Stepwise redesign of a nanobody against an archaeal Fido domain-containing protein

The target was a Fido domain-containing protein from Archaea, and the sequence used may be only one domain of it. The binder was a nanobody, numbered sequentially along the chain shown. Structures and binding effects alike were computed by a model; nothing was measured in the laboratory.

Target sequence: MLKKYGGWLGFERGIIVFKSILTEAKAAKGIYRKAAILLRGIGTRRIFKDGNHRTAQALTETFLEMNNMQMKIQDSKEIIKFIKGILHHDIDEIEEWLKHGTTKRSNESFS

Starting design: QVQLQESGGGLVQPGGSLRLSCAASGTKLNYLIMGWYRQAPGKERELVASIFIGDVTMYAESVEGRFTISRDNVKNTLYLQMNSLKPEDTAMYYCRDKELDSWGQGTQVTVSS

The predicted pose of the binder on its target:
């Protein structure tokens, strides 16, 4: 009962939004594209009061790990910096960043 | 220093159930990401279940619908309920906070006729 009027009520609404993001990800094809949808969805919505960016990172990393994949960029500070600016990127750019560590034509990079 | 102790493994017949426990000592559990990993002989370890802030869970496809991860913040304990066990679930099981660099001793689960 008490959980209904504080953190749990906010959490329950966050769960509904979270499930919406998961449904969108399930419809996409490709593990990295699904991960991009998760990262952007969680990173831009206020699902939790605190730690939304860290939660977006953690969930996306865990999803990739369960699929035997990982983000190209491993440094948490760099990842959080990307998430903070994630609204400046469309899904194609986010997918590319997850795969290759850059939002631009990664196939042209030799660094 | 955080120490994690797994328990609850054992020998069970196919179709059976086990509940694994992971007791934390030395400090509070990191509730951001907790998970259960398993490693069968000759195979790489794999993440099979994870729990996040607010009890959001994710499961590997191979165990979804059969395994349930949960935690009890009062007991500072993480659980893995394993139902409908199959021989391919045979492995050493470990609980882990994603940020820790070390593995505990684990608890053996053996599913055999």
């Amino acid at each position: 009962m008490l959980k209904k009027y504080g953190g749990w009520l906010g959490f329950e609404r966050g769960i509904i939004v979270f499930k919406s993001i998961l449904t969108e990800a399930k419809a996409a094809k490709g593990i990295y594209r699904k991960a991009a949808i998760l990262l952007r969805g969680i990173g831009t919505r206020r699902i939790f009061k605190d730690g939304n960016h860290r939660t977006a990172q953690a969930l996306t990393e865990t999803f990739l790990e369960m699929n035997n994949m990982q983000m190209k960029i491993q440094d948490s500070k760099e990842i959080i910096k990307f998430i903070k600016g994630i609204l400046h990127h469309d899904i194609d750019e986010i997918e590319e960043w997850l795969k290759h560590g850059t939002t631009k034509r990664s196939n042209e990079s030799f660094s | 220093q955080v120490q994690l102790q797994e328990s609850g493994g054992g020998l069970v017949q196919p179709g059976g159930s086990l509940r694994l426990s992971c007791a934390a000592s030395g400090t509070k559990l990191n509730y951001l990401i907790m998970g259960w990993y398993r490693q069968a002989p000759g195979k790489e370890r794999e993440l099979v279940a994870s729990i996040f802030i607010g009890d959001v869970t994710m499961y590997a496809e191979s165990v979804e619908g059969r395994f349930t991860i949960s935690r009890d913040n009062v007991k500072n304990t993480l659980y893995l309920q394993m139902n409908s066990l199959k021989p391919e679930d045979t492995a050493m099981y470990y609980c882990r906070d994603k940020e820790l660099d070390s593995w505990g001793q684990g608890t053996q689960v053996t599913v055999s006729s």

In its predicted pose, the starting nanobody sat mainly on helical parts of the target. Its three CDR loops and two framework residues shared the contact. In CDR1, the binder's Ile33 lay against the target's Ala58. In CDR2, Phe52 covered the target's Leu59 and Thr62, Val56 touched Phe18, and Met58 rested on Phe63 and Met66. From the framework, Tyr37 hydrogen-bonded to the target's Glu65, and Leu47 lay against Glu65 and Met66. CDR3 supplied the charged contacts, with Lys98 forming a salt bridge to the target's Glu65 and Glu99 forming one to Arg54. Each step below changed one or two binder residues in the running best, which at the outset was this design.

Step 1 combined serine 50 to asparagine in CDR2 with glutamate 99 to tryptophan in CDR3. With these swaps, the hold of the binder on the target was predicted to loosen greatly, and the starting design was kept. Ser50 had only grazed the target's Thr62 and Met66, whereas Glu99 had paired with Arg54. The variant's placement was too uncertain to read new contacts. Tryptophan carries no charge to pair with Arg54, which may have contributed, but the two effects cannot be separated.

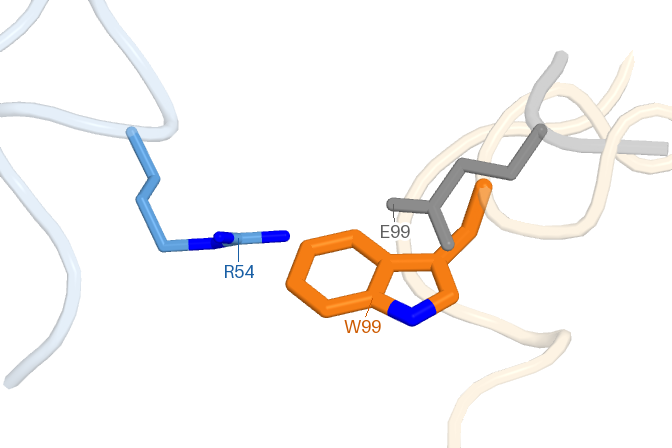
Close-up of glutamate 99 to tryptophan laid onto the earlier design's pose, with the target's Arg54; the old side chain is gray, the new one orange and the target residue blue. Only one of the repeated predictions is pictured each time, with dashes for its possible hydrogen bonds; a bond that most other predictions lack is treated as absent in the text.

Step 2 tested valine 56 to tryptophan in CDR2. With this swap, binding was predicted to hold steady, and it was not carried forward. Trp56 kept the contact with the target's Phe18 and added Leu22, but the binder's Lys98 lost its salt bridge to Glu65. The added nonpolar contact may have been offset by that loss.

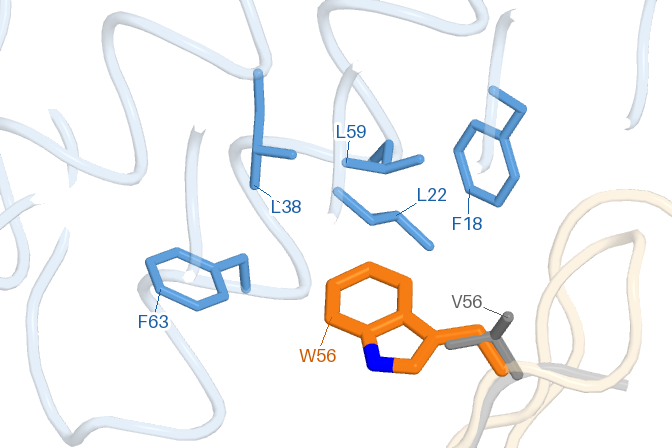
Close-up of valine 56 to tryptophan, the old binder laid onto the new pose, with the target's Phe18, Leu22, Leu38, Leu59 and Phe63.

Step 3 returned to valine 56 to tryptophan, this time with glutamate 99 to valine in CDR3. When the pair was modeled, the complex with the target was predicted to be stabilized, and both swaps entered the running best. The pose shifted. Trp56 now met the target's Phe18, Leu22 and Phe63, a nonpolar group suited to a large aromatic side chain. Glu99's salt bridge to Arg54 gave way to a hydrogen bond from Val99's backbone, and Lys98 gained contact with Thr62. Tryptophan alone had made no difference in step 2, so the gain appeared only with the valine present, though that valine was not tested alone.

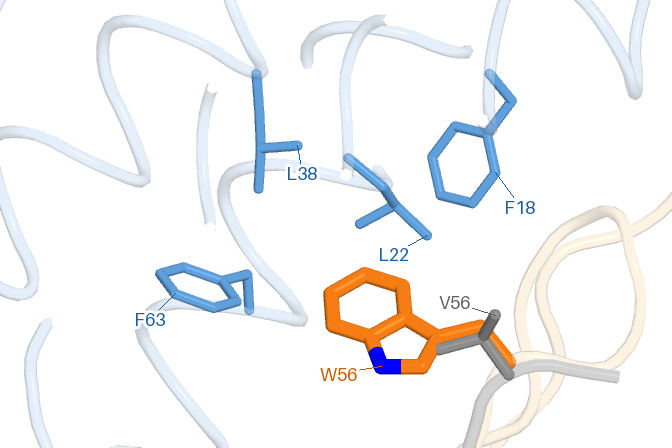
Close-up of valine 56 to tryptophan, the old binder laid onto the new pose, with the target's Phe18, Leu22, Leu38 and Phe63.

Step 4 joined glycine 26 to alanine in CDR1 with phenylalanine 52 to tryptophan in CDR2. Bearing these substitutions, the binder was predicted to bind the target much less strongly, and the running best stood. Gly26 had made no lasting contact with the target, while Phe52 had covered Leu59 and Thr62. No dependable pose emerged for the variant. The larger tryptophan may have fitted poorly, but the pairing leaves this open.

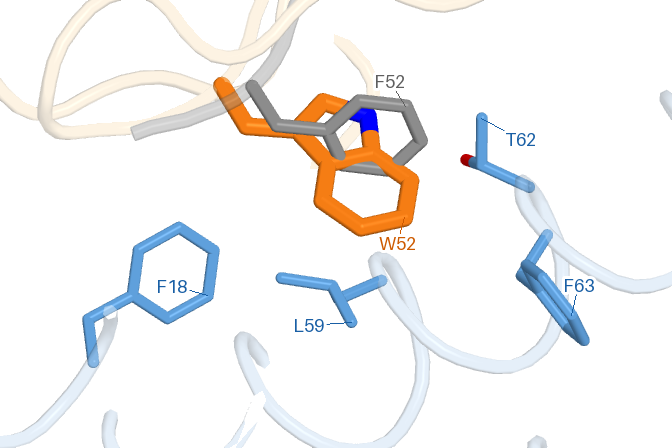
Close-up of phenylalanine 52 to tryptophan, with the target's Phe18, Leu59, Thr62 and Phe63.

Step 5 changed lysine 98 to isoleucine in CDR3. With this swap, the hold of the binder on the target was predicted to loosen, and lysine was retained. Lys98 had touched the target's Thr62 and formed a salt bridge to Glu65; Ile98 only brushed Ala58 and Thr62. Tyr37 also lost its contacts with Glu65, and Trp56 lost Phe63, while Met58 gained Thr62. The likely reason is that isoleucine has no positive charge to offer the acidic Glu65.

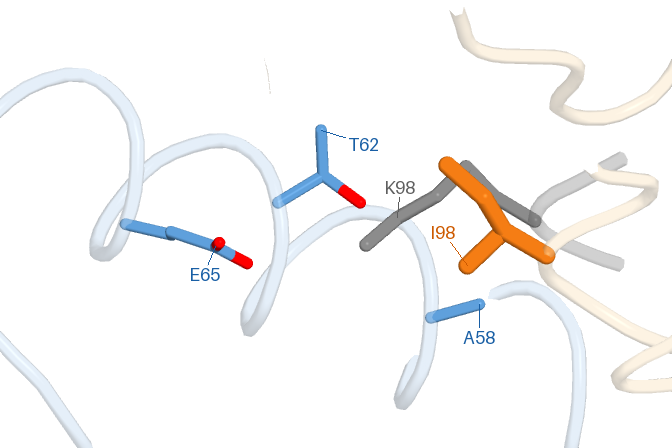
Close-up of lysine 98 to isoleucine, with the target's Ala58, Thr62 and Glu65.

Step 6 paired tyrosine 31 to aspartate in CDR1 with serine 50 to glycine in CDR2. With these swaps, binding was predicted to weaken greatly, and neither was kept. Tyr31 had lain against the target's Phe48, and Ser50 had made slight contact with Thr62 and Met66. The variant could not be placed reliably. Replacing an aromatic ring with a charged group beside Phe48 may have hurt, but the glycine swap could also have mattered.

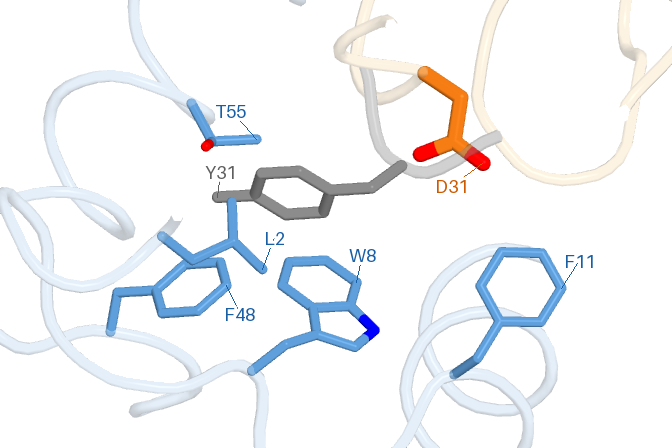
Close-up of tyrosine 31 to aspartate laid onto the earlier design's pose, with the target's Leu2, Trp8, Phe11, Phe48 and Thr55.

Step 7 coupled tryptophan 56 to methionine in CDR2 with aspartate 101 to glutamate in CDR3. When modeled, the complex with the target was predicted to be strongly destabilized, and the running best was unchanged. Trp56 had covered the target's Phe18, Leu22 and Phe63, whereas Asp101 had only skimmed Arg54. The new contacts could not be read with confidence. Methionine is nonpolar but lacks tryptophan's broad aromatic surface, a possible cause that this pair does not isolate.

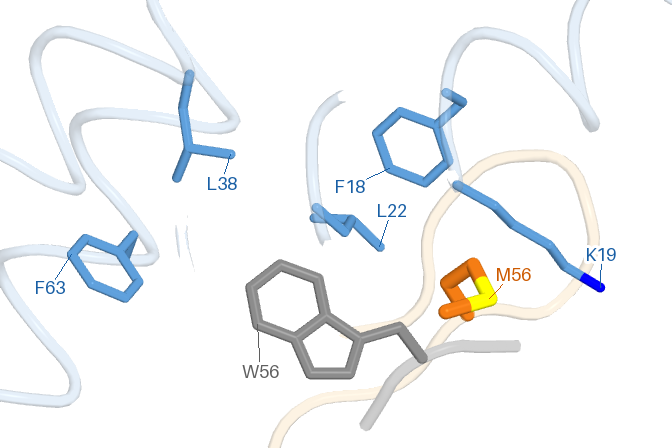
Close-up of tryptophan 56 to methionine, with the target's Phe18, Lys19, Leu22, Leu38 and Phe63.

Step 8 brought together isoleucine 33 to valine in CDR1 and lysine 98 to arginine in CDR3. Bearing these substitutions, the binder was predicted to bind the target more strongly, and both were carried forward. Val33 kept the target's Ala58 and Leu59 and added Thr62. Arg98 exchanged the contact with Thr62 for one with Ala58, and formed salt bridges to both Glu61 and Glu65. Pairing a positive charge with two acidic residues probably helped, although the share owed to each swap is unknown.

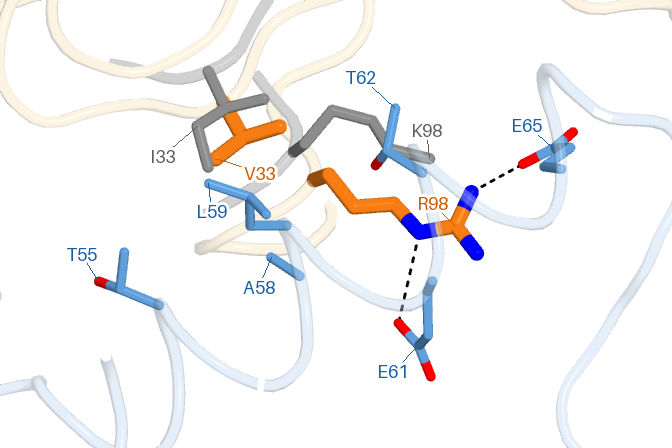
Close-up of lysine 98 to arginine and isoleucine 33 to valine, with the target's Thr55, Ala58, Leu59, Glu61, Thr62 and Glu65.

Step 9 changed methionine 58 to valine in CDR2. With this swap, the hold of the binder on the target was predicted to loosen greatly, and methionine stayed. Met58 had rested on the target's Phe63 and Met66; the variant gave no trustworthy pose for comparison. Valine's shorter side chain may not have filled the same space.

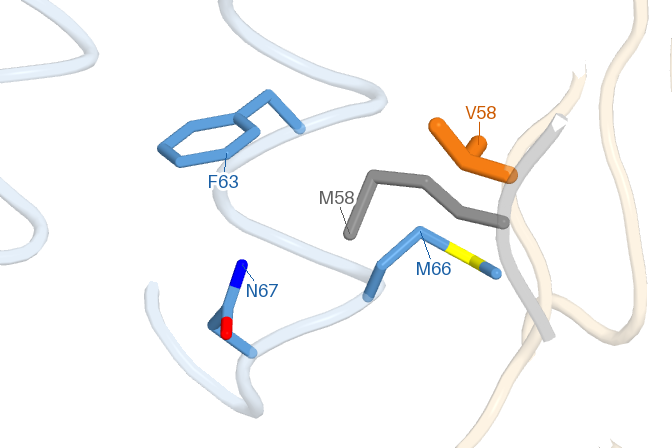
Close-up of methionine 58 to valine, with the target's Phe63, Met66 and Asn67.

Step 10 changed phenylalanine 52 to asparagine in CDR2. With this swap, binding was predicted to improve, and asparagine joined the running best. Asn52 kept the target's Leu59 but gave up Thr62. Nearby, Ile53 gained Thr55, Trp56 gained Leu59 and Met58 gained Thr62. The smaller side chain may have let its neighbors come closer to the target.

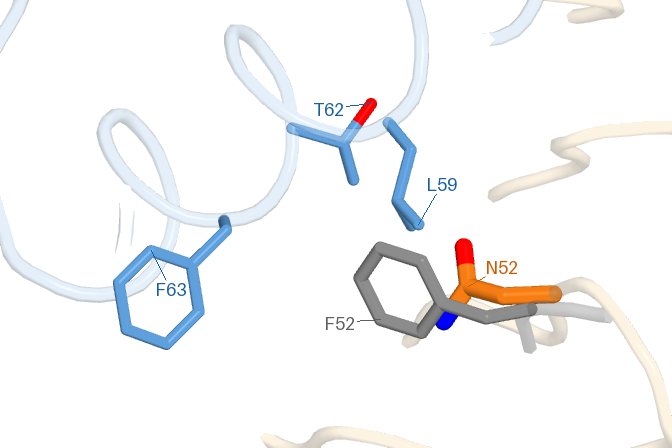
Close-up of phenylalanine 52 to asparagine, with the target's Leu59, Thr62 and Phe63.

Step 11 changed methionine 58 to tyrosine. When this swap was modeled, the complex with the target was predicted to be strongly destabilized, and methionine again stayed. Met58 by now touched the target's Thr62, Phe63 and Met66, and tyrosine yielded no clear placement. Since tyrosine is larger than valine, lost bulk cannot explain both results; methionine's long, flexible side chain may simply suit this site better than either.

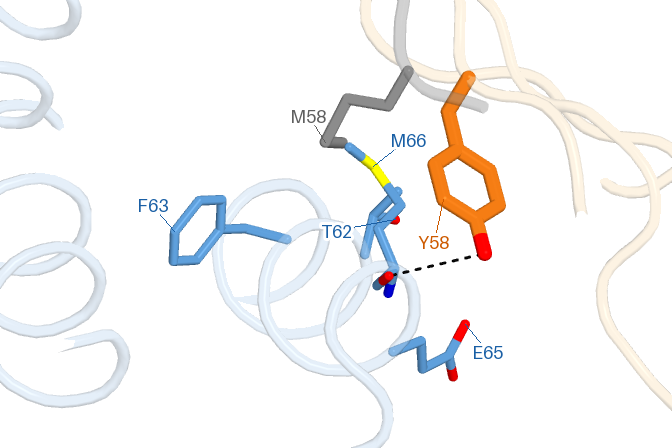
Close-up of methionine 58 to tyrosine, with the target's Thr62, Phe63, Glu65 and Met66.

Step 12 combined tyrosine 31 to threonine in CDR1 with serine 50 to aspartate in CDR2. Bearing these substitutions, the binder was predicted to bind the target much less strongly, and both were dropped. Tyr31's slight contact with the target's Thr55 disappeared. Asp50 lay against Thr62, while Val33 lost that same residue. These modest changes do not readily explain so large a drop.

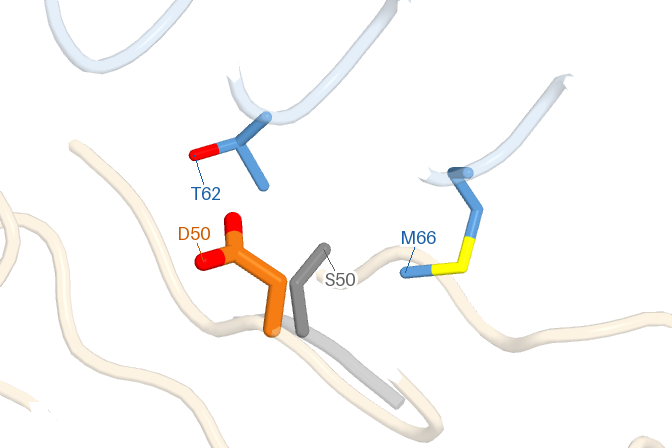
Close-up of serine 50 to aspartate, with the target's Thr62 and Met66.

Step 13 paired tryptophan 56 to proline in CDR2 with valine 99 to arginine in CDR3. With these swaps, the hold of the binder on the target was predicted to loosen greatly, and the running best remained. Trp56 had covered the target's Phe18, Leu22, Leu59 and Phe63, and Val99's backbone had hydrogen-bonded to Arg54. The variant's pose was unresolved. Loss of the aromatic surface and repulsion between two arginines are both plausible causes.

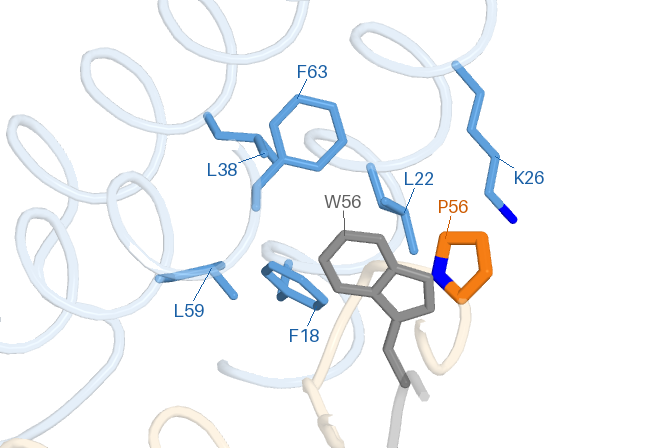
Close-up of tryptophan 56 to proline laid onto the earlier design's pose, with the target's Phe18, Leu22, Lys26, Leu38, Leu59 and Phe63.

Step 14 combined tyrosine 31 to aspartate with tryptophan 56 to valine. With these swaps, binding was predicted to weaken greatly, and neither was adopted. Val56 kept the target's Phe18 and Leu22 but lost Leu59 and Phe63, as expected of a smaller side chain. Asp31 merely grazed Lys49. Val33, Tyr37 and Ile53 also lost contacts, with Thr62, Glu65 and Thr55 respectively. The two swaps cannot be weighed separately.

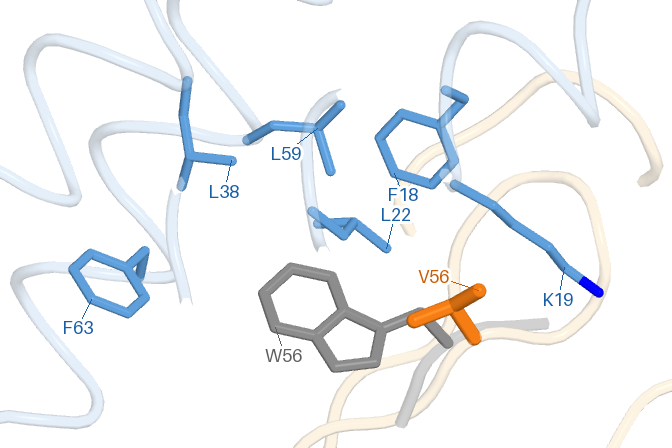
Close-up of tryptophan 56 to valine, with the target's Phe18, Lys19, Leu22, Leu38, Leu59 and Phe63.

Step 15 joined asparagine 30 to isoleucine in CDR1 with methionine 58 to isoleucine in CDR2. When modeled, the complex with the target was predicted to be strongly destabilized, and both original residues were kept. Asn30 had no lasting target contact, while Met58 touched Thr62, Phe63 and Met66. No firm pose was obtained. Isoleucine is shorter and less flexible than methionine, which may have mattered, though the swap at 30 clouds the comparison.

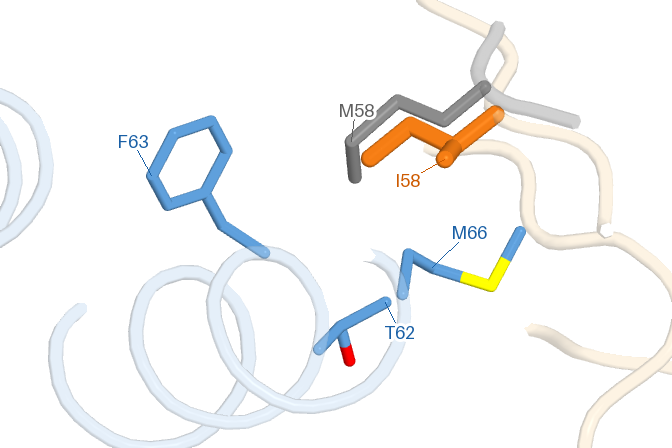
Close-up of methionine 58 to isoleucine, with the target's Thr62, Phe63 and Met66.

Step 16 paired tyrosine 31 to aspartate with tyrosine 59 to phenylalanine in CDR2. Bearing these substitutions, the binder was predicted to bind the target less strongly, and the running best was retained. Asp31 lost Tyr31's light touch on the target's Thr55, while Phe59 grazed Met66 just as Tyr59 had. The contacts offer little explanation for the result.

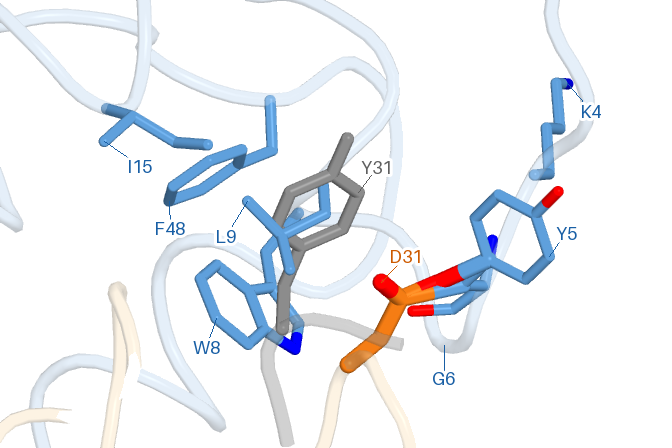
Close-up of tyrosine 31 to aspartate, with the target's Lys4, Tyr5, Gly6, Trp8, Leu9, Ile15 and Phe48.

The overall best was therefore the design from step 10, carrying Val33, Asn52, Trp56, Arg98 and Val99. It was predicted to bind far more strongly than the starting design, with a confidently modeled interface.

Final design: QVQLQESGGGLVQPGGSLRLSCAASGTKLNYLVMGWYRQAPGKERELVASINIGDWTMYAESVEGRFTISRDNVKNTLYLQMNSLKPEDTAMYYCRDRVLDSWGQGTQVTVSS

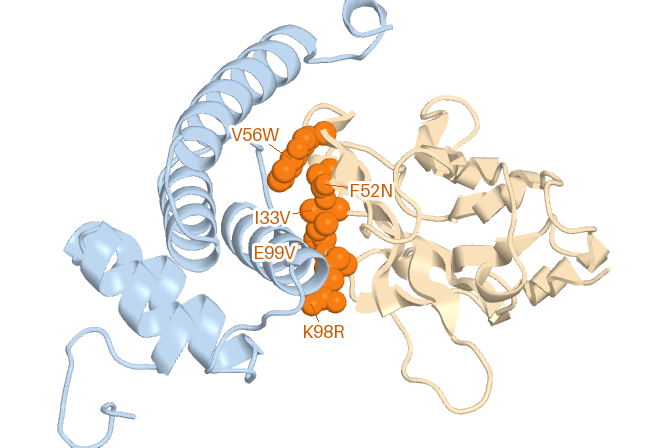
The whole final complex, with the target in pale blue, the binder in pale orange and the side chains that differ from the start as orange spheres.

For this target, the predictions favor a nonpolar CDR2 surface beside a positively charged CDR3 residue. Position 56 appears to want a broad aromatic side chain against the target's Phe18, Leu22, Leu59 and Phe63. Tryptophan helped only alongside Val99, and its later replacements were all tested with other swaps. Position 58 favors methionine: valine and tyrosine each failed alone, and isoleucine failed in a pair. Position 98 needs a positive charge facing Glu61 and Glu65; isoleucine was worse, and arginine did well together with Val33. At position 52, small, polar asparagine was favored over phenylalanine, while tryptophan fared badly in a pair.

Position 99 can do without its original negative charge, since Val99 reaches Arg54 through its backbone; tryptophan and arginine there both appeared in losing pairs. Small, nonpolar Val33 fits beside Ala58, Leu59 and Thr62. Tyr37 and Leu47, never varied, support the contact around Glu65 and Met66. Tyr31 and Ser50 are best left alone, as every pair that changed either was predicted to be worse, though neither was tested by itself.